Biochemist: An arginine stands beside a hydrophobic patch on the strands of our target, a DUF2147 domain-containing protein from Pseudomonadota.

The target is: MRNAWRSVVAAALLLGLLAPAQGAEQRDLSGEYVMSGKGVGENDLAYVGTCTLKAVESLYEVSCFNSDTRHTYVGKGIRLGDRLSTVIGDLLKGDHSSVYAGEYLVVYRADADGSLKGRWVHALSGAHGEETLTPKK

The starting minibinder is: MERERNRRRIRALVRRLIELIAYLAAYLKGGDSSESDEEADAIIKAINDAAEELIEEIDRMEEEEEEQ

Modelled complex:
């Protein structure tokens, strides 16, 4: 009886010592964002819209609506630390289930305020620009 | 001419990143991720390294455009 009691107490103490502060360094990037961006150099036109990021298993699903083109771009993202690397393409063009149909690559860095600062490149032309995602409430 | 070389290099990095992301997505969907966590981590690191190199190339190209 007493030996069984001491074993139970020891197990409870060990469980209490194994509660590390995991995941405190990174915030889930899932959410809805206001999108604002522009091209650089030859493509200096500004644009606005919205993006939704959703963590699904080990990937992010990305859906962005560009208010100026009136098109929705969809794709996937890969996160490591504060960087999110995405590939997106126009929902109405091609097979968006394949990353090889991707139209744009966007590399974001997550800031402490929850915004994402991105650099985008159009895969076929090499045109590039900047984009900021600002969290919605 | 240097801008055109930089553009070709940027497009090559973008294609590599698209291919790596596609490979990782297919790998995670089709495999047992617990047994292959080290391989997934290596692919993720390769993506991150290529993305950093891409940003550096874009920065270099923008600096050259500003000097004109």
């Amino acid at each position: 009886m007493r030996n069984a009691w001491r074993s139970v107490v020891a197990a409870a103490l060990l469980l209490g010592l194994l509660a590390p502060a995991q995941g405190a360094e990174q915030r889930d990037l899932s959410g809805e964002y206001v999108m604002s961006g522009k091209g650089v150099g030859e493509n200096d036109l500004a644009y606005v819209g919205t993006c939704t990021l959703k963590a699904v298993e080990s990937l992010y699903e990305v859906s962005c609506f560009n208010s100026d083109t009136r098109h929705t771009y969809v794709g996937k993202g890969i996160r490591l630390g504060d960087r999110l690397s995405t590939v997106i393409g126009d929902l109405l063009k091609g097979d968006h289930s394949s990353v090889y149909a991707g139209e744009y690559l966007v590399v974001y860095r997550a800031d402490a305020d929850g915004s994402l600062k991105g650099r985008w490149v159009h895969a076929l032309s090499g045109a590039h620009g900047e984009e900021t995602l600002t969290p919605k409430k | 001419m240097e801008r055109e070389r930089n553009r070709r290099r940027i497009r090559a990095l973008v294609r590599r990143l698209i291919e790596l992301i596609a490979y990782l997505a297919a790998y995670l969907k089709g495999g047992d991720s617990s047994e292959s966590d080290e391989e997934a981590d290596a692919i993720i690191k390769a993506i991150n390294d290529a993305a950093e190199e891409l940003i550096e190339e874009i920065d270099r190209m923008e600096e050259e455009e500003e000097e004109q």

Structural biologist: Two binder helices cover that patch. Every structure and outcome here is predicted by a model, with nothing measured experimentally.

Biochemist: What does the binder replacement I55F do?

Structural biologist: Ile55, in the second helix, rests on target Val107 and Arg119. The mutant scores about level with the start, which we keep. Phenylalanine reaches the same partners, apparently gaining nothing from its bulk.

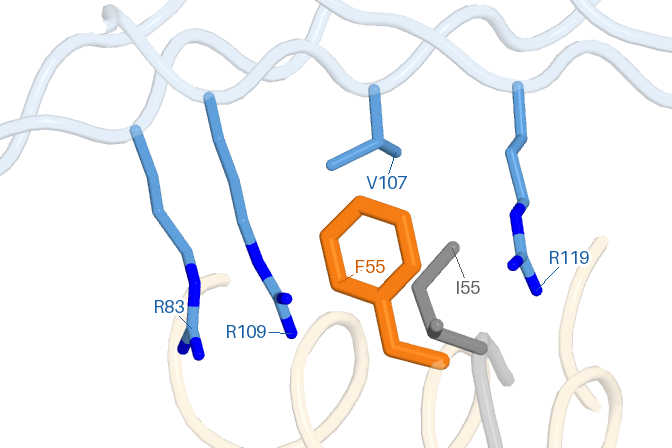
I55F near target Arg83, Val107, Arg109 and Arg119, with the old side chain gray, the new orange and target residues blue. Dashes in these pictures mark polar contacts in a single prediction; a bond that most other predictions lack is treated as absent in the text.

Biochemist: And I44Y/I55G?

Structural biologist: Besides Ile55, this changes second-helix Ile44, which touches target Ile78 and Leu80. Predicted binding is weaker, with no reliable placement. Glycine may cost packing and helix stability, but tyrosine could share the blame.

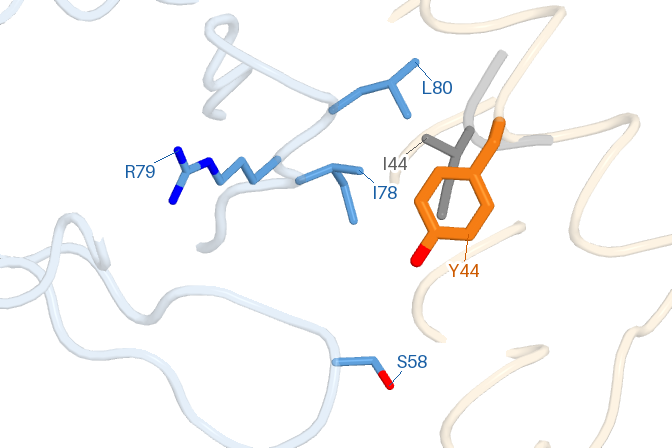
I44Y with target Ser58, Ile78, Arg79 and Leu80.

Biochemist: What about I18L?

Structural biologist: First-helix Ile18 meets target Val87 and Tyr100. Leucine scores below the start. Its pose is uncertain, but since the two are isomers, shape probably matters here.

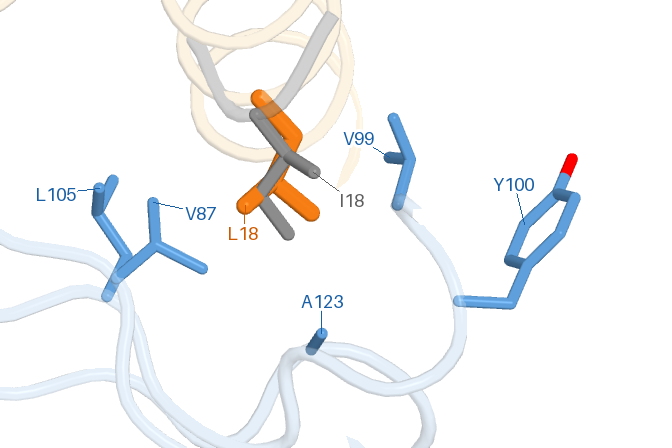
I18L with target Val87, Val99, Tyr100, Leu105 and Ala123.

Biochemist: How does A22Q/K29E fare?

Structural biologist: In the first helix, Ala22 touches target Val99 and Tyr100, while Lys29 has no consistent partner. The mutant is predicted to bind far more tightly and becomes the best design so far. Gln22 keeps that packing and hydrogen-bonds to the Val99 backbone, and Glu29 forms a salt bridge with target Lys76. Either or both could explain the gain.

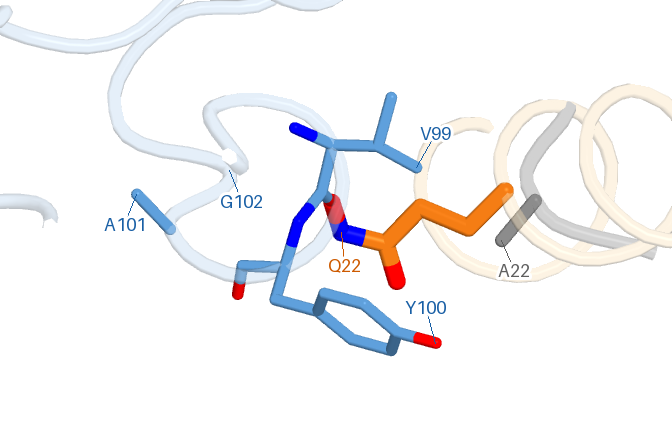
A22Q with target Val99, Tyr100, Ala101 and Gly102.

Biochemist: Building on that, L54E/E62P?

Structural biologist: In the second helix, Leu54 grazes target Leu105, Val107 and Val121; Glu62 pairs with target Arg119 and hydrogen-bonds to His128. The mutant is far inferior by the score and cannot be placed reliably. Charge beside hydrophobic residues and proline in a helix are both plausible causes.

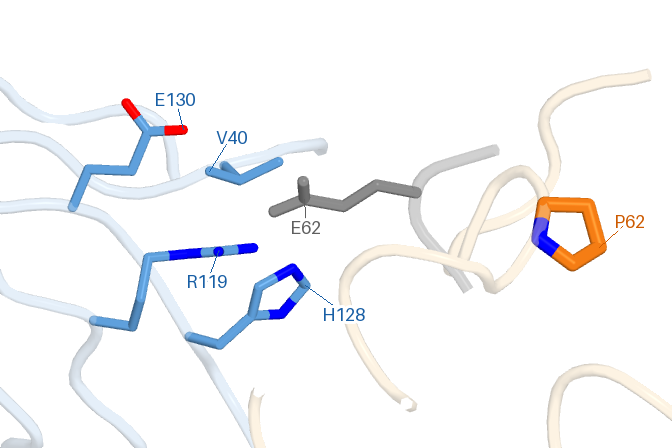
E62P, laid onto the earlier design's pose, with target Val40, Arg119, His128 and Glu130.

Biochemist: And R11I/I21E?

Structural biologist: In the first helix, Arg11 touches target Gly126, and Ile21 covers target Ile78, Ser85 and Val87. The pair is predicted to impair binding greatly. Ile11 meets target Ser125 and Gly126, while Glu21 lies against Ile78 and Val87, where burying a charge is probably costly, though its effect isn't isolated.

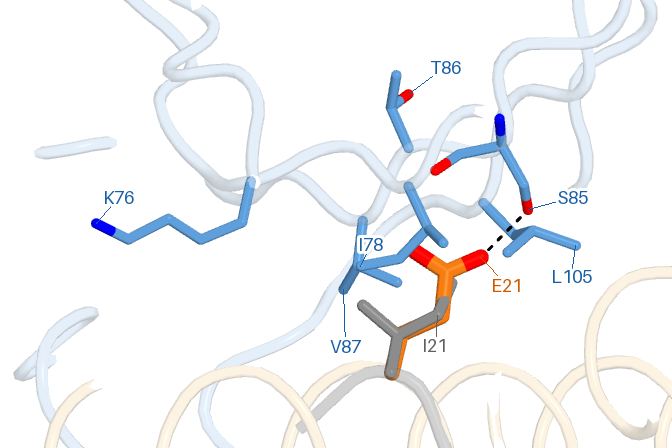
I21E with target Lys76, Ile78, Ser85, Thr86, Val87 and Leu105.

Biochemist: What happens with A25M?

Structural biologist: First-helix Ala25 sits against target Leu59 and Lys76. Methionine scores below the best design so far. It keeps only Lys76, and binder Glu29 loses its salt bridge, suggesting that the longer side chain crowds this corner.

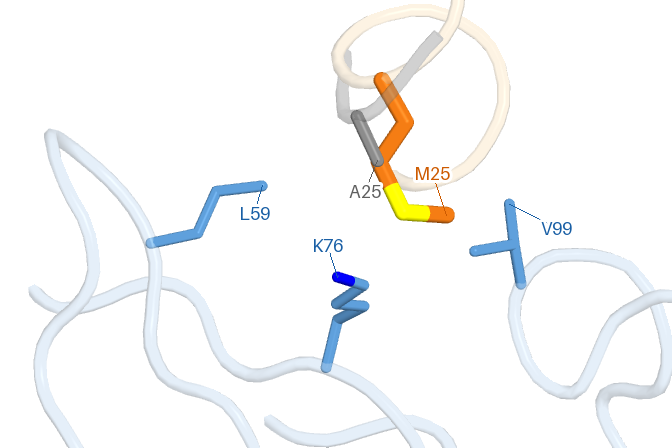
A25M with target Leu59, Lys76 and Val99.

Biochemist: And V14D/I44V?

Structural biologist: First-helix Val14 nestles among target Leu105, Val121 and Ala123, and Ile44 still meets target Ile78 and Leu80. Predicted binding is much weaker, without a dependable pose. Aspartate likely suits that nonpolar patch poorly, though shortening Ile44 may contribute.

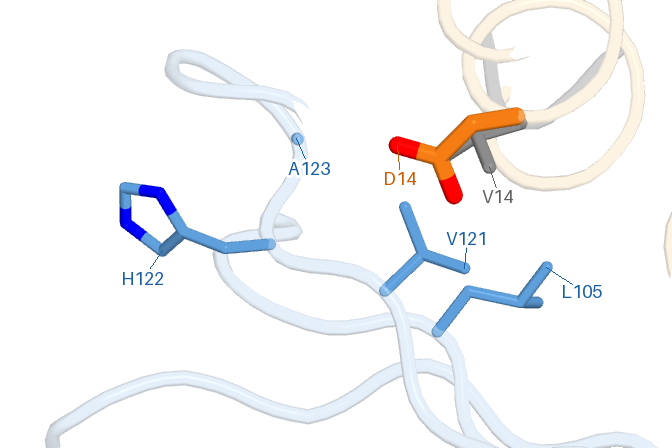
V14D with target Leu105, Val121, His122 and Ala123.

Biochemist: What comes of I18W/Q22Y?

Structural biologist: Ile18 now touches target Val87 and Gly102, and Gln22 bonds to the target's Val99 backbone. The mutant scores far below the best design so far. Trp18 adds target Ser98 and Val99, while Tyr22 shifts to target Lys76, Val87, His96 and Ser97, bonding to the His96 backbone. Two large rings may force a poorer fit against this loop.

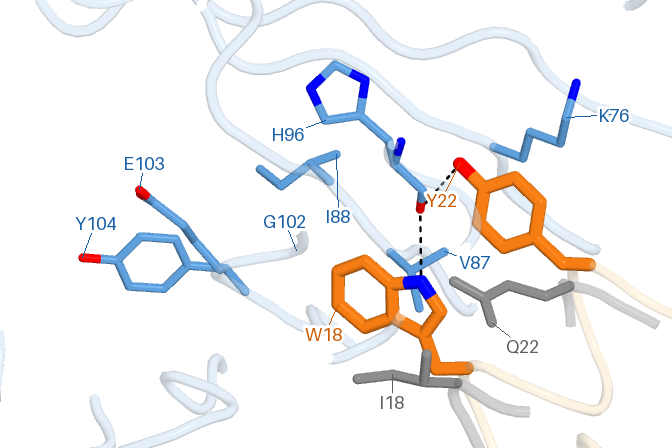
I18W/Q22Y with target Lys76, Val87, His96, Gly102 and neighbours.

Biochemist: And N48W?

Structural biologist: Second-helix Asn48 contacts target Leu80 and Arg83, hydrogen-bonding to the latter. Tryptophan is predicted to bind far more weakly. It retains both neighbours but loses the hydrogen bonds, which packing apparently cannot replace.

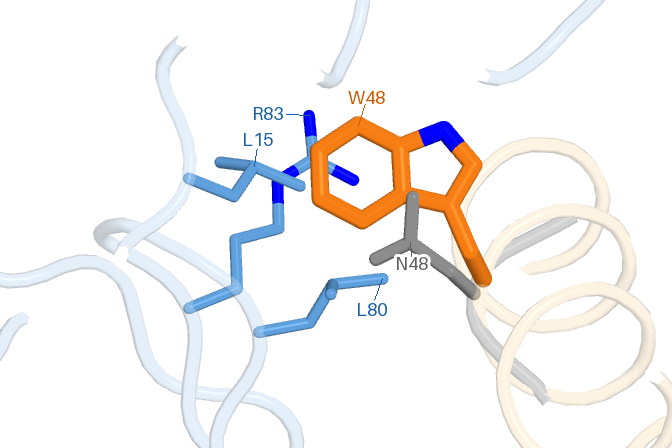
N48W, with the old binder laid onto the new pose, near target Leu15, Leu80 and Arg83.

Biochemist: How about I58Y?

Structural biologist: Second-helix Ile58 only brushes target Arg119, Val121 and His128. Tyrosine is far inferior by the score. It settles on Val121 and His128, but binder Ile55 loses its packing and Glu62 its hydrogen bond, so the ring may displace its neighbours.

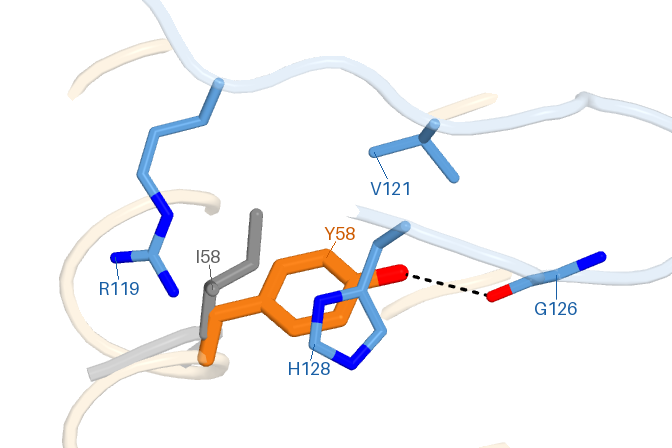
I58Y with target Arg119, Val121, Gly126 and His128.

Biochemist: What does Q22R do?

Structural biologist: Gln22 lies on target Val99 and Tyr100, making its backbone hydrogen bond. Arginine scores about the same, so glutamine stays. A salt bridge to target Glu103 seems to compensate for the lost contacts.

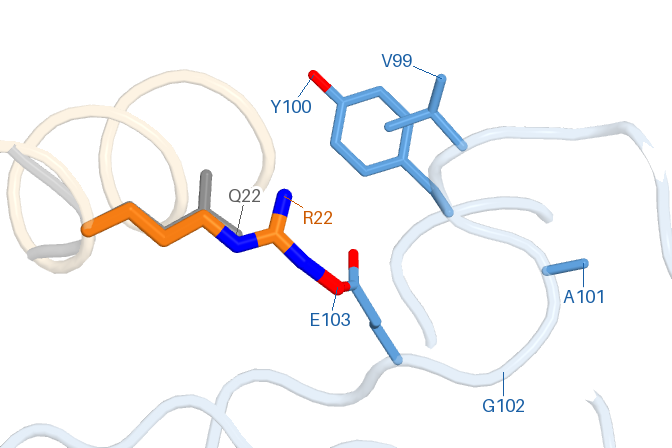
Q22R with target Val99 through Glu103.

Biochemist: And E52M?

Structural biologist: Second-helix Glu52 hardly reaches target Arg83. The replacement is predicted to impair binding severely. Methionine leans on Arg83, and the backbone hydrogen bond between that arginine and binder Asn48 disappears. Losing this bond, or the nearby negative charge, may be responsible.

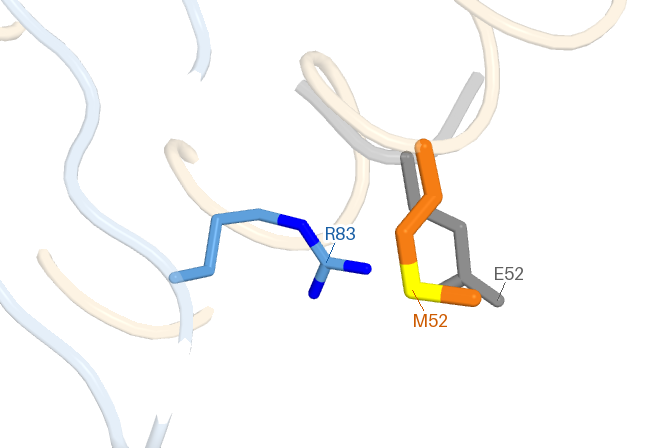
E52M with target Arg83.

Biochemist: What about A51P?

Structural biologist: Second-helix Ala51 faces target Val107. Proline scores far below it. It adds contact with target Arg83, but binder Ile44 leaves target Ile78. Lacking an amide hydrogen, proline probably distorts the helix.

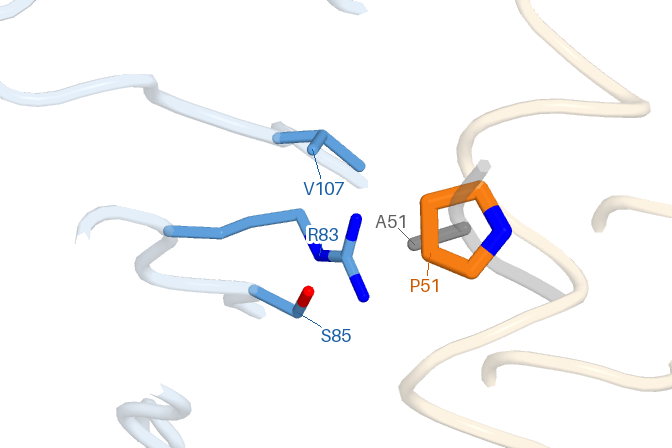
A51P with target Arg83, Ser85 and Val107.

Biochemist: And R15Q?

Structural biologist: First-helix Arg15 has no lasting target contact. The mutant is predicted to bind more tightly and becomes the best design so far. Glutamine has no steady partner either, so contacts don't explain the gain.

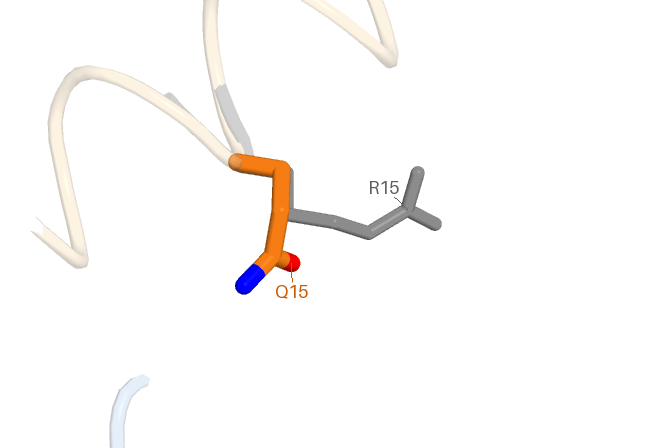
R15Q, with no target residue close enough to draw.

Biochemist: From there, V14L?

Structural biologist: Val14 still sits among target Leu105, Val121 and Ala123. Leucine is predicted to bind much more weakly, and its pose is unresolved. Hydrophobicity alone seems insufficient; the space may be valine-sized.

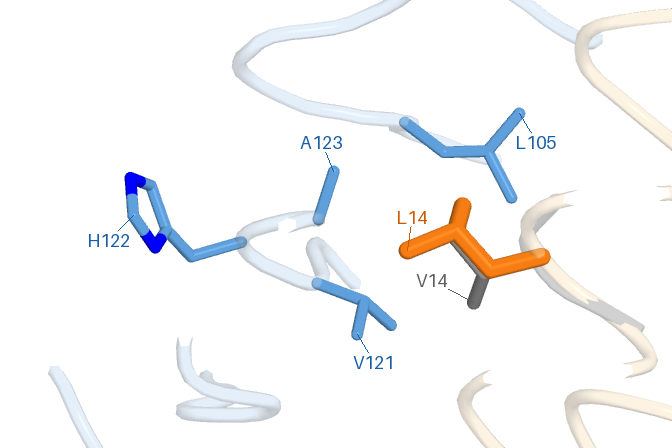
V14L with target Leu105, Val121, His122 and Ala123.

Biochemist: How does A51V/E52D fare?

Structural biologist: Ala51 touches target Val107, and Glu52 skims target Arg83. The mutant is inferior by the score. Val51 contacts both and Asp52 forms a salt bridge with Arg83, yet binder Ile55 loses its packing. Extra bulk at 51 may lift the helix, though neither replacement appears alone.

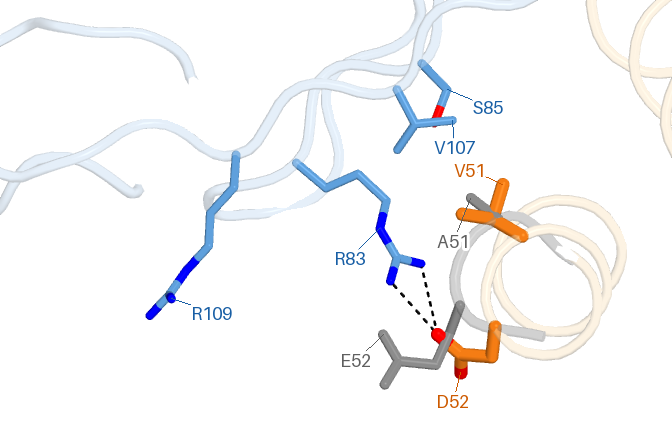
A51V/E52D with target Arg83, Ser85, Val107 and Arg109.

Biochemist: And R11K/I55F?

Structural biologist: Arg11 now grazes target Ala123, while Ile55 rests on target Val107 and Arg119. The mutant scores far below the best design so far. Lys11 bonds to the target's Leu124 backbone and touches Ser125, and Phe55 adds target Val121. However, binder Ala51 loses its packing and Glu62 its salt bridge, perhaps outweighing those gains. I55F alone is neutral in the starting design, so lysine or the changed context may matter.

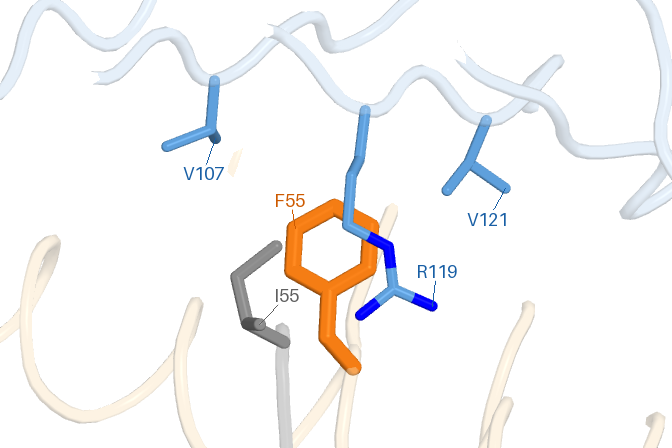
I55F with target Val107, Arg119 and Val121.

Biochemist: Which design is best overall?

Structural biologist: The one carrying R15Q/A22Q/K29E, which has a confidently modelled interface and is predicted to bind far more tightly than the start.

Its sequence is: MERERNRRRIRALVQRLIELIQYLAAYLEGGDSSESDEEADAIIKAINDAAEELIEEIDRMEEEEEEQ

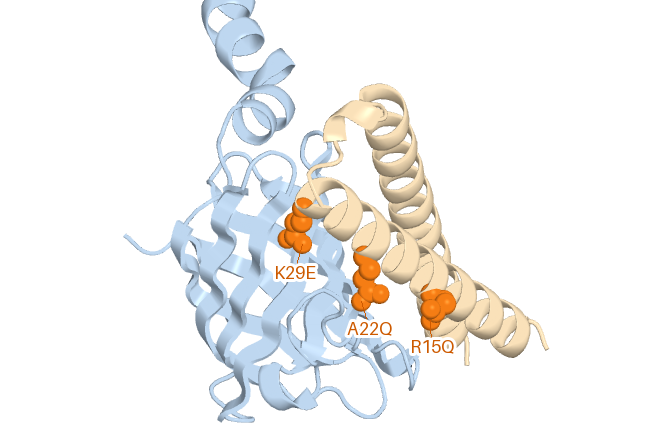
The final complex, with the target pale blue, the binder pale orange and side chains that differ from the start as orange spheres.

Biochemist: So what does this target want from a binder?

Structural biologist: The predictions favor a closely fitted aliphatic core: binder Val14 against target Leu105, Val121 and Ala123; binder Ile18 and Ile21 on target Val87; binder Ile44 on target Ile78 and Leu80; and binder Ile55 on target Val107, with small alanines at binder positions 25 and 51.

Around it, they favor polar partners: glutamine or arginine at binder position 22 for the target's Tyr100 loop, Glu29 for target Lys76, Asn48 and Glu52 near target Arg83, and Asp59 and Glu62 for target Arg119. Glutamine is preferred to arginine at binder position 15. They generally disfavor charges in the core, prolines in the helix, and larger side chains that gain contacts at their neighbours' expense.